User: The target is a putative 3-methyladenine DNA glycosylase.

Target sequence: MKLDRSFYEQDTITVAQALLGCLLVSDIGGKDERTAGIIVETEAYRGENDPGSHAYKGKTKRNQTMYRKAGRAYIYLIYGKHFLFNVVTENPGTPGAVLVRALEPVLGIETMKQRRATPNIFNLTTGPGKLTQALGITIVHNGVDITGDLIWVEPYTTCEIQSSSRIGVTDNQMLRFFINQNKFVSNQ

Starting minibinder: MATLDELYFRLTDLLLDAAEISPEFFERVWRAYQEFARTHPPSDLEGFERFLEEYERIVAAAQ

The two are predicted to dock like this:
Amino acid sequence: MKLDRSFYEQDTITVAQALLGCLLVSDIGGKDERTAGIIVETEAYRGENDPGSHAYKGKTKRNQTMYRKAGRAYIYLIYGKHFLFNVVTENPGTPGAVLVRALEPVLGIETMKQRRATPNIFNLTTGPGKLTQALGITIVHNGVDITGDLIWVEPYTTCEIQSSSRIGVTDNQMLRFFINQNKFVSNQ
Amino acid sequence: MATLDELYFRLTDLLLDAAEISPEFFERVWRAYQEFARTHPPSDLEGFERFLEEYERIVAAAQ
């Protein structure tokens, strides 16, 4: 059963933790190419109070999706080569977001291997740019409602959660969350 | 003179504008950029700016 909008309307840190162990599903490419993986690593970005957030300096054309309804995808290009997938959280006007950083592959593994051009299952979805490529997610999906039928999240398994500081962010807030001892958590 | 970060922001805007026209137009621009990036060093900021100017005109004409 797909997570509904009320799940995403919760506090950003709550959502970041609660997404761990859920299944992220993509029907991009059609039902014959459905891909899915367990969310094993997330990061919380708390909006205008968070130096690491795209919204720290306020609303821009680039980040306006962060200010819309919870449960929308916020997707952006980084370093000219990677699309990163975030879920908008909290009430409209509060630009909280959760970055999905890694998955454990579950469904459509051969499709993922083709998209990623690698036979190695541990190289399919073990990073934020890897997983979007594996799932077929690009900038055209920015703003997609993840309570809908193209990209969505389902409850799947329970897990033991650990936290750390965020990768590539200079502050020391403990806003990265991951499944303890999972082999698919990103290595840096 | 534009920085690499400013050029990446322009690329993102270009891709979004192309996607607003159609998925096919997005694919055209994205593949063209990937080809540019494969054949030009990252230090070629003038080449990147010319690429962006060309495709910005193409996308604007299609809107």
């Amino acid at each position: 059963m797909k997570l509904d909008r009320s799940f995403y309307e919760q506090d950003t840190i709550t959502v970041a933790q609660a997404l761990l162990g859920c299944l992220l599903v993509s029907d991009i490419g059609g039902k014959d190419e459905r891909t899915a993986g367990i969310i094993v690593e997330t990061e919380a970005y708390r909006g205008e109070n968070d130096p690491g957030s795209h919204a720290y300096k306020g609303k821009t054309k680039r980040n306006q999706t962060m200010y819309r309804k919870a449960g929308r995808a916020y997707i952006y290009l980084i370093y000219g080569k990677h699309f990163l997938f975030n879920v908008v959280t909290e009430n409209p006007g509060t630009p909280g977001a959760v970055l999905v950083r890694a998955l454990e592959p579950v469904l459509g593994i051969e499709t993922m291997k083709q998209r990623r051009a690698t036979p190695n299952i541990f190289n399919l979805t073990t990073g934020p740019g890897k997983l979007t490529q594996a799932l077929g997610i690009t900038i055209v999906h920015n703003g997609v409602d993840i309570t809908g039928d193209l990209i969505w999240v389902e409850p799947y398994t329970t897990c033991e959660i650990q936290s750390s500081s965020r990768i590539g962010v200079t502050d020391n807030q403990m806003l990265r969350f991951f499944i303890n001892q999972n082999k698919f958590v990103s290595n840096q | 003179m534009a920085t690499l970060d400013e050029l990446y922001f322009r690329l993102t805007d270009l891709l979004l504008d192309a996607a607003e026209i159609s998925p096919e137009f997005f694919e055209r621009v994205w593949r063209a950029y990937q080809e540019f990036a494969r054949t030009h060093p990252p230090s070629d900021l003038e080449g990147f700016e010319r690429f962006l100017e060309e495709y910005e005109r193409i996308v604007a004409a299609a809107q």

Reply: All structures and binding effects here come from computation, not measurement.

User: Binder Thr12, in helix 1, only grazes target Leu77. What does T12E do?

Reply: Predicted binding is much stronger, and this variant becomes the baseline. Glu12 forms a salt bridge with target Arg62, hydrogen-bonds to the Leu77 backbone, and rests against both residues, Tyr76 and Ile139. Binder Phe26 also gains contact with target Phe83. Glutamate probably supplies the reach and negative charge that threonine lacks.

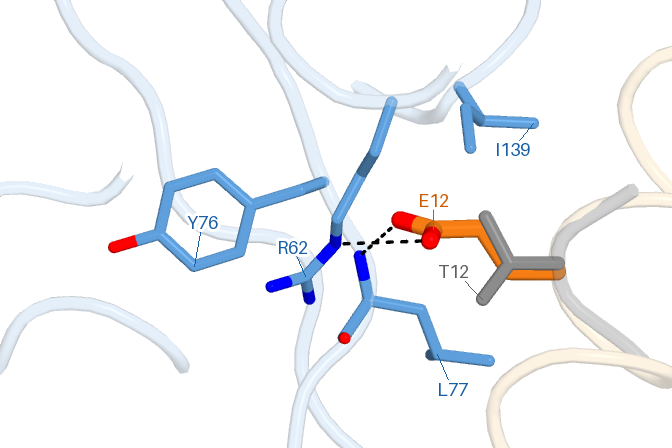
T12E beside target Arg62, Tyr76, Leu77 and Ile139, with the old side chain gray, the new one orange and target residues blue. The close-ups each come from a single predicted structure, whose polar contacts are dashed; some don't hold up in repeat predictions, and the text doesn't count them.

User: Binder Tyr8 touches target Tyr79 and Gly80, hydrogen-bonding to the Tyr79 backbone. In helix 2, Phe26 lies against target Phe83, Thr138, Ile139 and Val140. What about Y8L with F26Y?

Reply: The pair is far less likely to bind, by the model, so the baseline stays. No reliable bound structure emerges. Burying a hydroxyl at position 26 could be costly, but this variant cannot separate the substitutions.

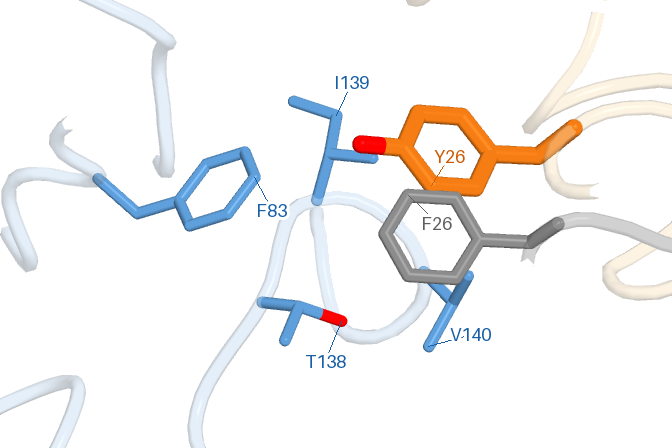
F26Y with target Phe83, Thr138, Ile139 and Val140.

User: How does E12A fare, at the binder glutamate that bonds with target Arg62 and Leu77?

Reply: It is predicted to bind much worse, and Glu12 stays. The model cannot place this binder with confidence, plausibly because alanine's methyl group makes neither the salt bridge nor the hydrogen bond.

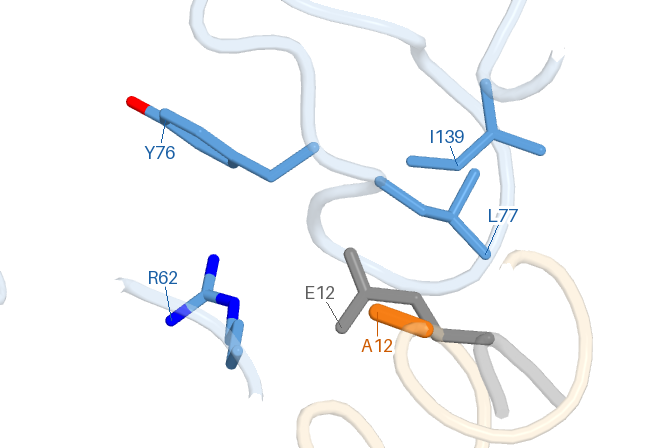
E12A with target Arg62, Tyr76, Leu77 and Ile139.

User: In binder helix 2, Tyr33 now just brushes target Gly80, and Gln34 has no consistent partner. What happens with Y33F and Q34E?

Reply: The variant underperforms in silico and is dropped. Phe33 finds no lasting contact, and Glu34 only skims target His82. The binder shifts, gaining contacts with target Lys61, Leu77 and Ile78 but losing some packing against Arg62, Gly80 and Val140. That trade may be unfavorable, though neither substitution can be singled out.

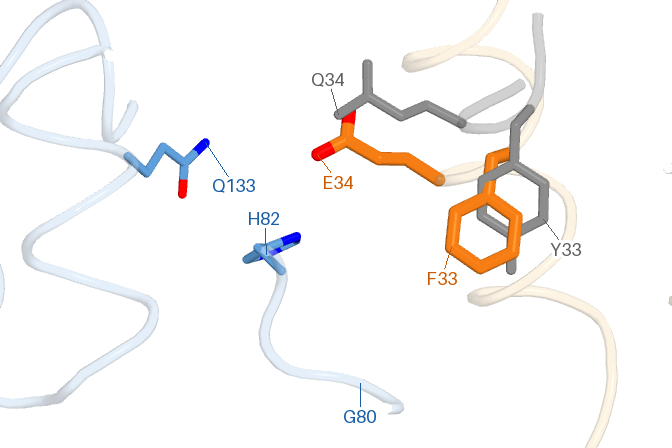
Y33F and Q34E with target Gly80, His82 and Gln133.

User: Suppose Y33F comes with W30L instead. Binder Trp30, also in helix 2, touches target Leu77, Lys81 and Phe83.

Reply: This pair is predicted to bind better, and both substitutions enter the baseline. Leu30 retains only target Phe83, while Phe33 reaches Leu77 and Tyr79. The binder repositions, with helix 1 gaining contacts at target Lys61 and Arg62, though its Tyr8 and Glu12 lose some packing. Perhaps the smaller leucine lets the neighboring ring settle in.

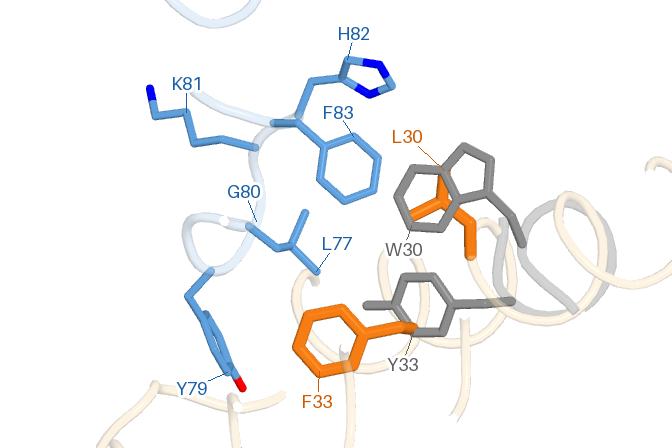
W30L and Y33F with target Leu77, Tyr79, Gly80, Lys81 and Phe83.

User: What about Y8L alone? Binder Tyr8 now contacts target Arg62 and Tyr79, still with its backbone hydrogen bond.

Reply: Predicted binding is stronger, so Leu8 is carried forward. It keeps both partners without the hydrogen bond. Binder Leu4 gains packing with target Tyr79, and Glu12 with Leu77, while binder Asp5 and Pro41 lose contacts. A smaller side chain may seat helix 1 better. This casts suspicion on F26Y in the earlier pair, although the baseline differs.

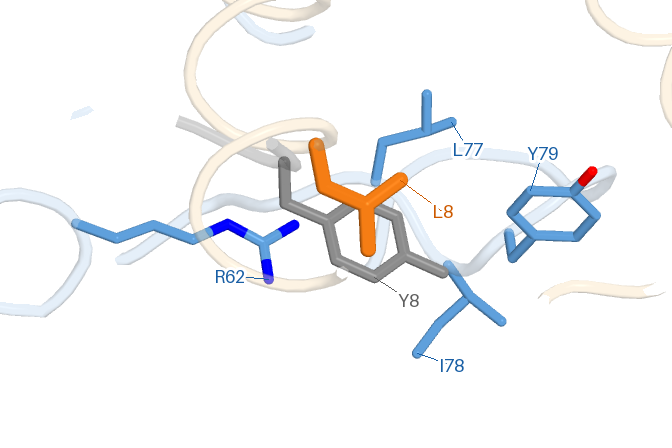
Y8L with target Arg62, Leu77, Ile78 and Tyr79.

User: Binder Phe26 sits against target Phe83, Thr138 and Ile139. What does F26N do?

Reply: It weakens predicted binding, and Phe26 stays. Asn26 holds no consistent target contact, probably being too short and polar for this largely hydrophobic patch.

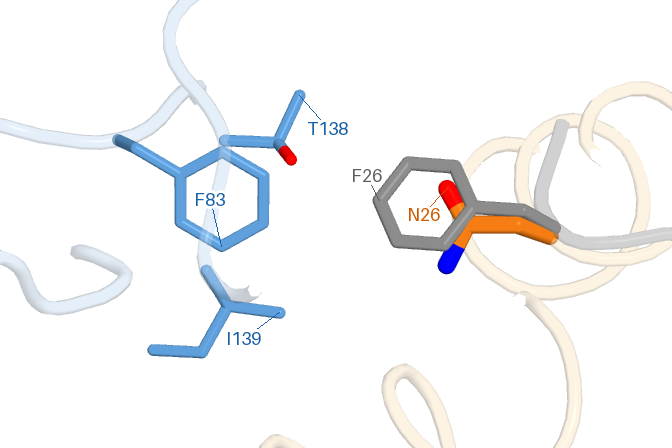
F26N with target Phe83, Thr138 and Ile139.

User: And T3S? Binder Thr3 lies in a loop, without a regular target partner.

Reply: Predicted binding is essentially unchanged, so the baseline keeps Thr3. Ser3 does not engage the target either, which likely explains the indifference.

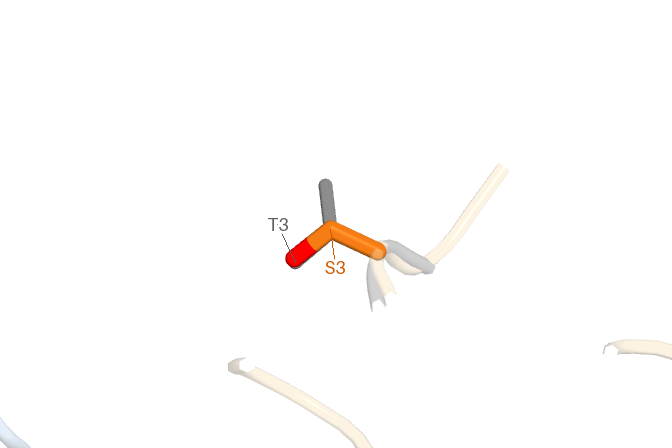
T3S, with no target residue near enough to draw.

User: Binder Glu12 pairs with target Arg62 and touches Leu77 and Ile139. What follows from E12R?

Reply: By the model, binding becomes far less likely, and the baseline stands. No dependable binding arrangement appears. The charge reversal presumably replaces attraction to target Arg62 with repulsion.

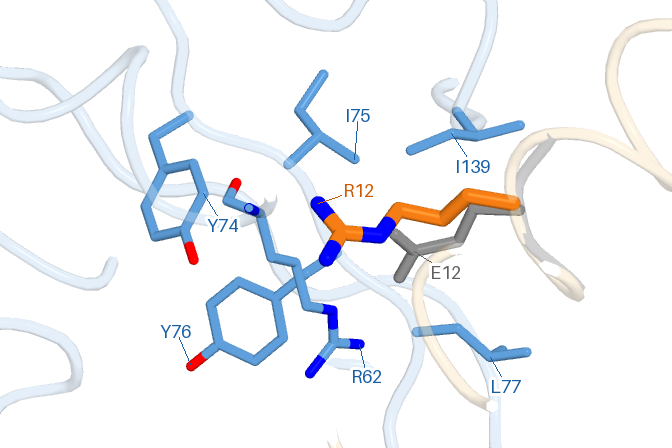
E12R overlaid on the baseline's pose, with target Arg62, Tyr76, Leu77 and Ile139.

User: In helix 1, binder Phe9 leans on target Lys61 and Arg62, while binder Gln34 now grazes target Lys81 and His82. How about F9E with Q34E?

Reply: Together they outperform the baseline in silico, and both are kept. Glu9 preserves the ring's contacts and adds a hydrogen bond to the target's Arg62 backbone. Glu34 forms a salt bridge with target Lys81, and binder Asp13 gains one with Lys61. Acidic side chains seem to suit these positively charged loops, though each substitution's share is unknown.

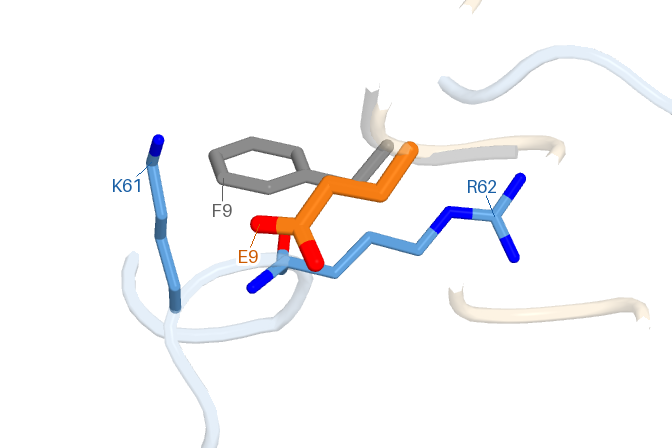
F9E with target Lys61 and Arg62.

User: Binder Phe26 again spans target Phe83, Thr138, Ile139 and Val140, and Phe36, further along helix 2, brushes target Tyr79. What do F26I and F36L do?

Reply: The variant is predicted to bind worse and is set aside. Ile26 only skims target Thr138 and Val140, while Leu36 remains marginal at Tyr79. Losing the broad ring at position 26 is the likelier cause, though it is not isolated here.

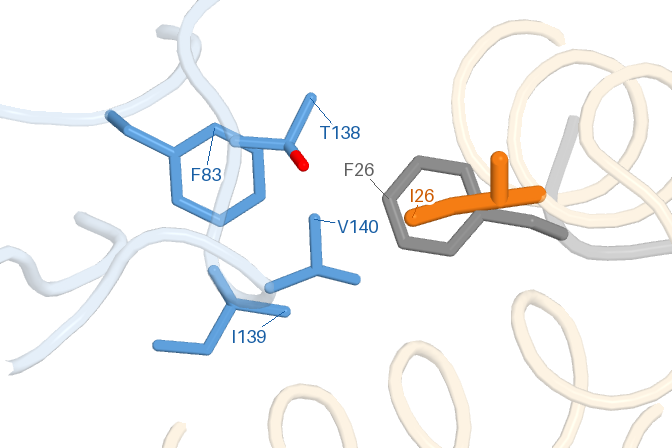
F26I with target Phe83, Thr138, Ile139 and Val140.

User: Binder Pro41, in a loop, makes a backbone hydrogen bond to target Tyr79. What about P41I?

Reply: Predicted binding is much weaker, so proline stays. Ile41 keeps the bond and adds packing against Tyr79, and binder Leu8 reaches target Ile78. However, binder Asp5 loses its salt bridge to target Arg62, Glu9 its contact with Lys61, and Phe26 its contact with Ile139. The local contacts do not explain so large a drop; proline's rigidity may help hold the binder's shape.

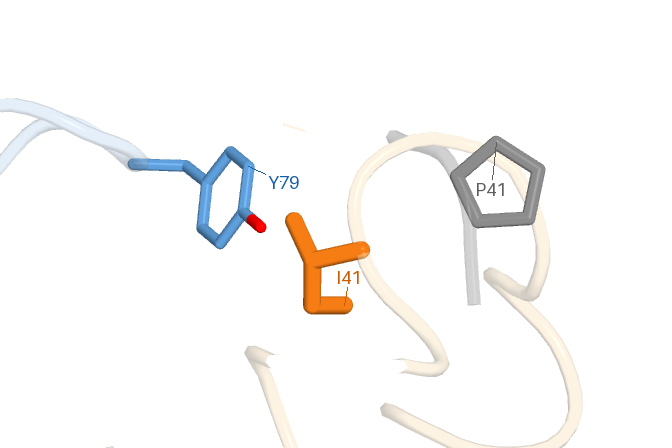
P41I with target Tyr79.

User: In helix 1, binder Leu16 touches target Ile139 and Val140, while binder Phe33 meets target Tyr79 and Gly80. How do L16I and F33Y fare?

Reply: They underperform in silico, leaving the baseline intact. Tyr33 contacts target Leu77 and Tyr79 and hydrogen-bonds to the Gly80 backbone. Ile16 keeps only target Ile139, which binder Phe26 loses. The reduced hydrophobic packing may outweigh the new bond, but either substitution could be responsible.

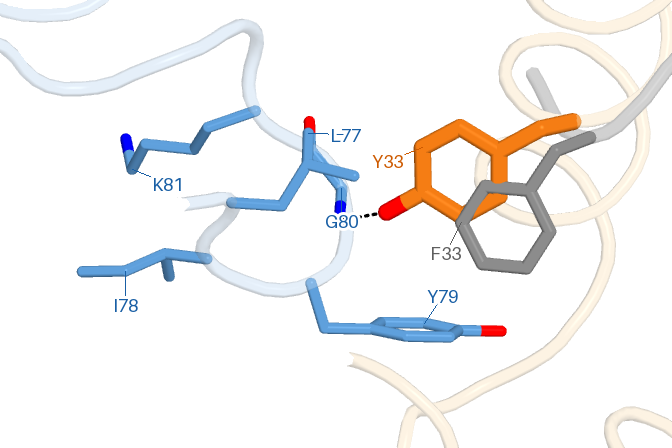
F33Y with target Leu77, Tyr79 and Gly80.

User: What if E12A accompanies L30W? Binder Glu12 engages target Arg62, Tyr76, Leu77 and Ile139, and Leu30 touches target Lys81 and Phe83.

Reply: That variant is predicted to bind far worse and is not kept. Ala12 touches only target Ile139. Trp30 keeps leucine's partners and adds packing and a hydrogen bond with target His82. Given the result for E12A alone, losing glutamate probably dominates.

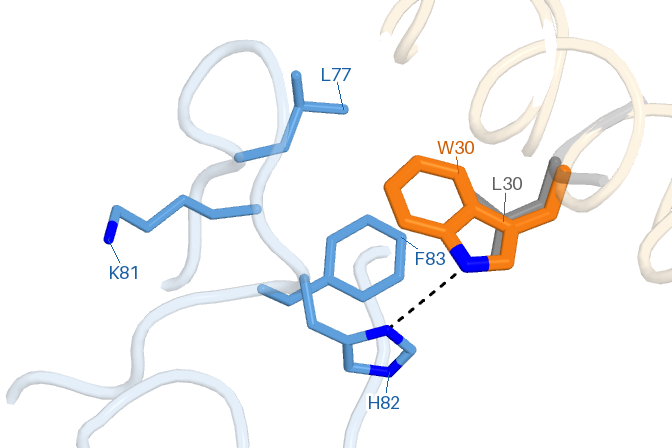
L30W with target Leu77, Lys81, His82 and Phe83.

User: The binder's loop residue Pro42 rests on target Tyr79, and Phe26 covers the patch around target Phe83 and Ile139. What about F26H with P42W?

Reply: The model makes binding much less likely, and the baseline holds. There is no trustworthy complex to inspect. Histidine may be too polar for the patch, or tryptophan may distort the loop.

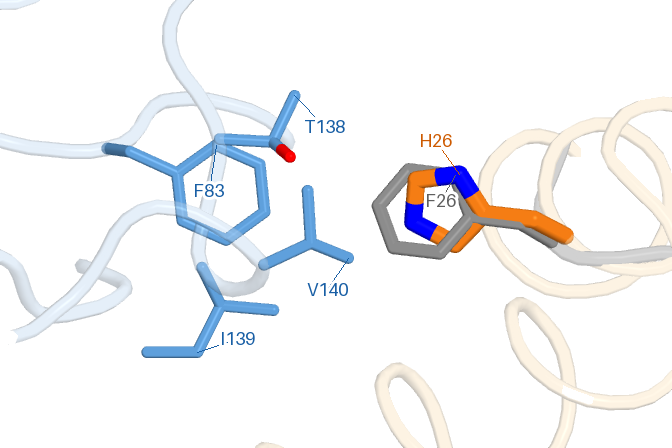
F26H overlaid on the baseline's pose, with target Phe83, Thr138, Ile139 and Val140.

User: Which design comes out best overall?

Reply: The one carrying Y8L, F9E, T12E, W30L, Y33F and Q34E. Its interface is confidently modelled, and its predicted binding is far stronger than the starting design's.

Final sequence: MATLDELLERLEDLLLDAAEISPEFFERVLRAFEEFARTHPPSDLEGFERFLEEYERIVAAAQ

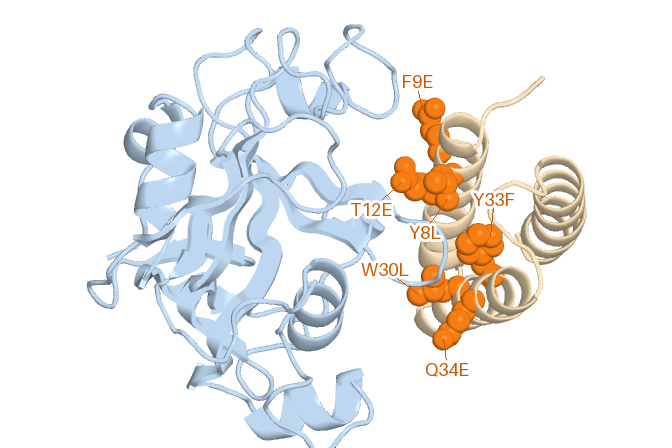
The final complex, with the target pale blue, the binder pale orange and side chains that differ from the start as orange spheres.

User: What does this target want from a binder?

Reply: Above all, the predictions favor glutamate at binder position 12, reaching target Arg62 and the Leu77 backbone. They also favor phenylalanine at 26, against target Phe83 and Thr138 through Val140.

Around these, the preferred design is hydrophobic: binder Leu8, Leu16, Leu30 and Phe33 together cover target Leu77, Tyr79, Phe83, Ile139 and Val140. Its acidic Asp5, Glu9, Asp13 and Glu34 meet target Lys61, Arg62 and Lys81, although none is tested alone. The binder loop holding Pro41 and Pro42 lies against target Tyr79.

The predictions argue against a short or positive side chain at 12, a smaller or more polar one at 26, and exchanging Pro41 for isoleucine. Extra bulk or an added hydrogen bond at 8, 30 or 33 is no guarantee of better predicted binding.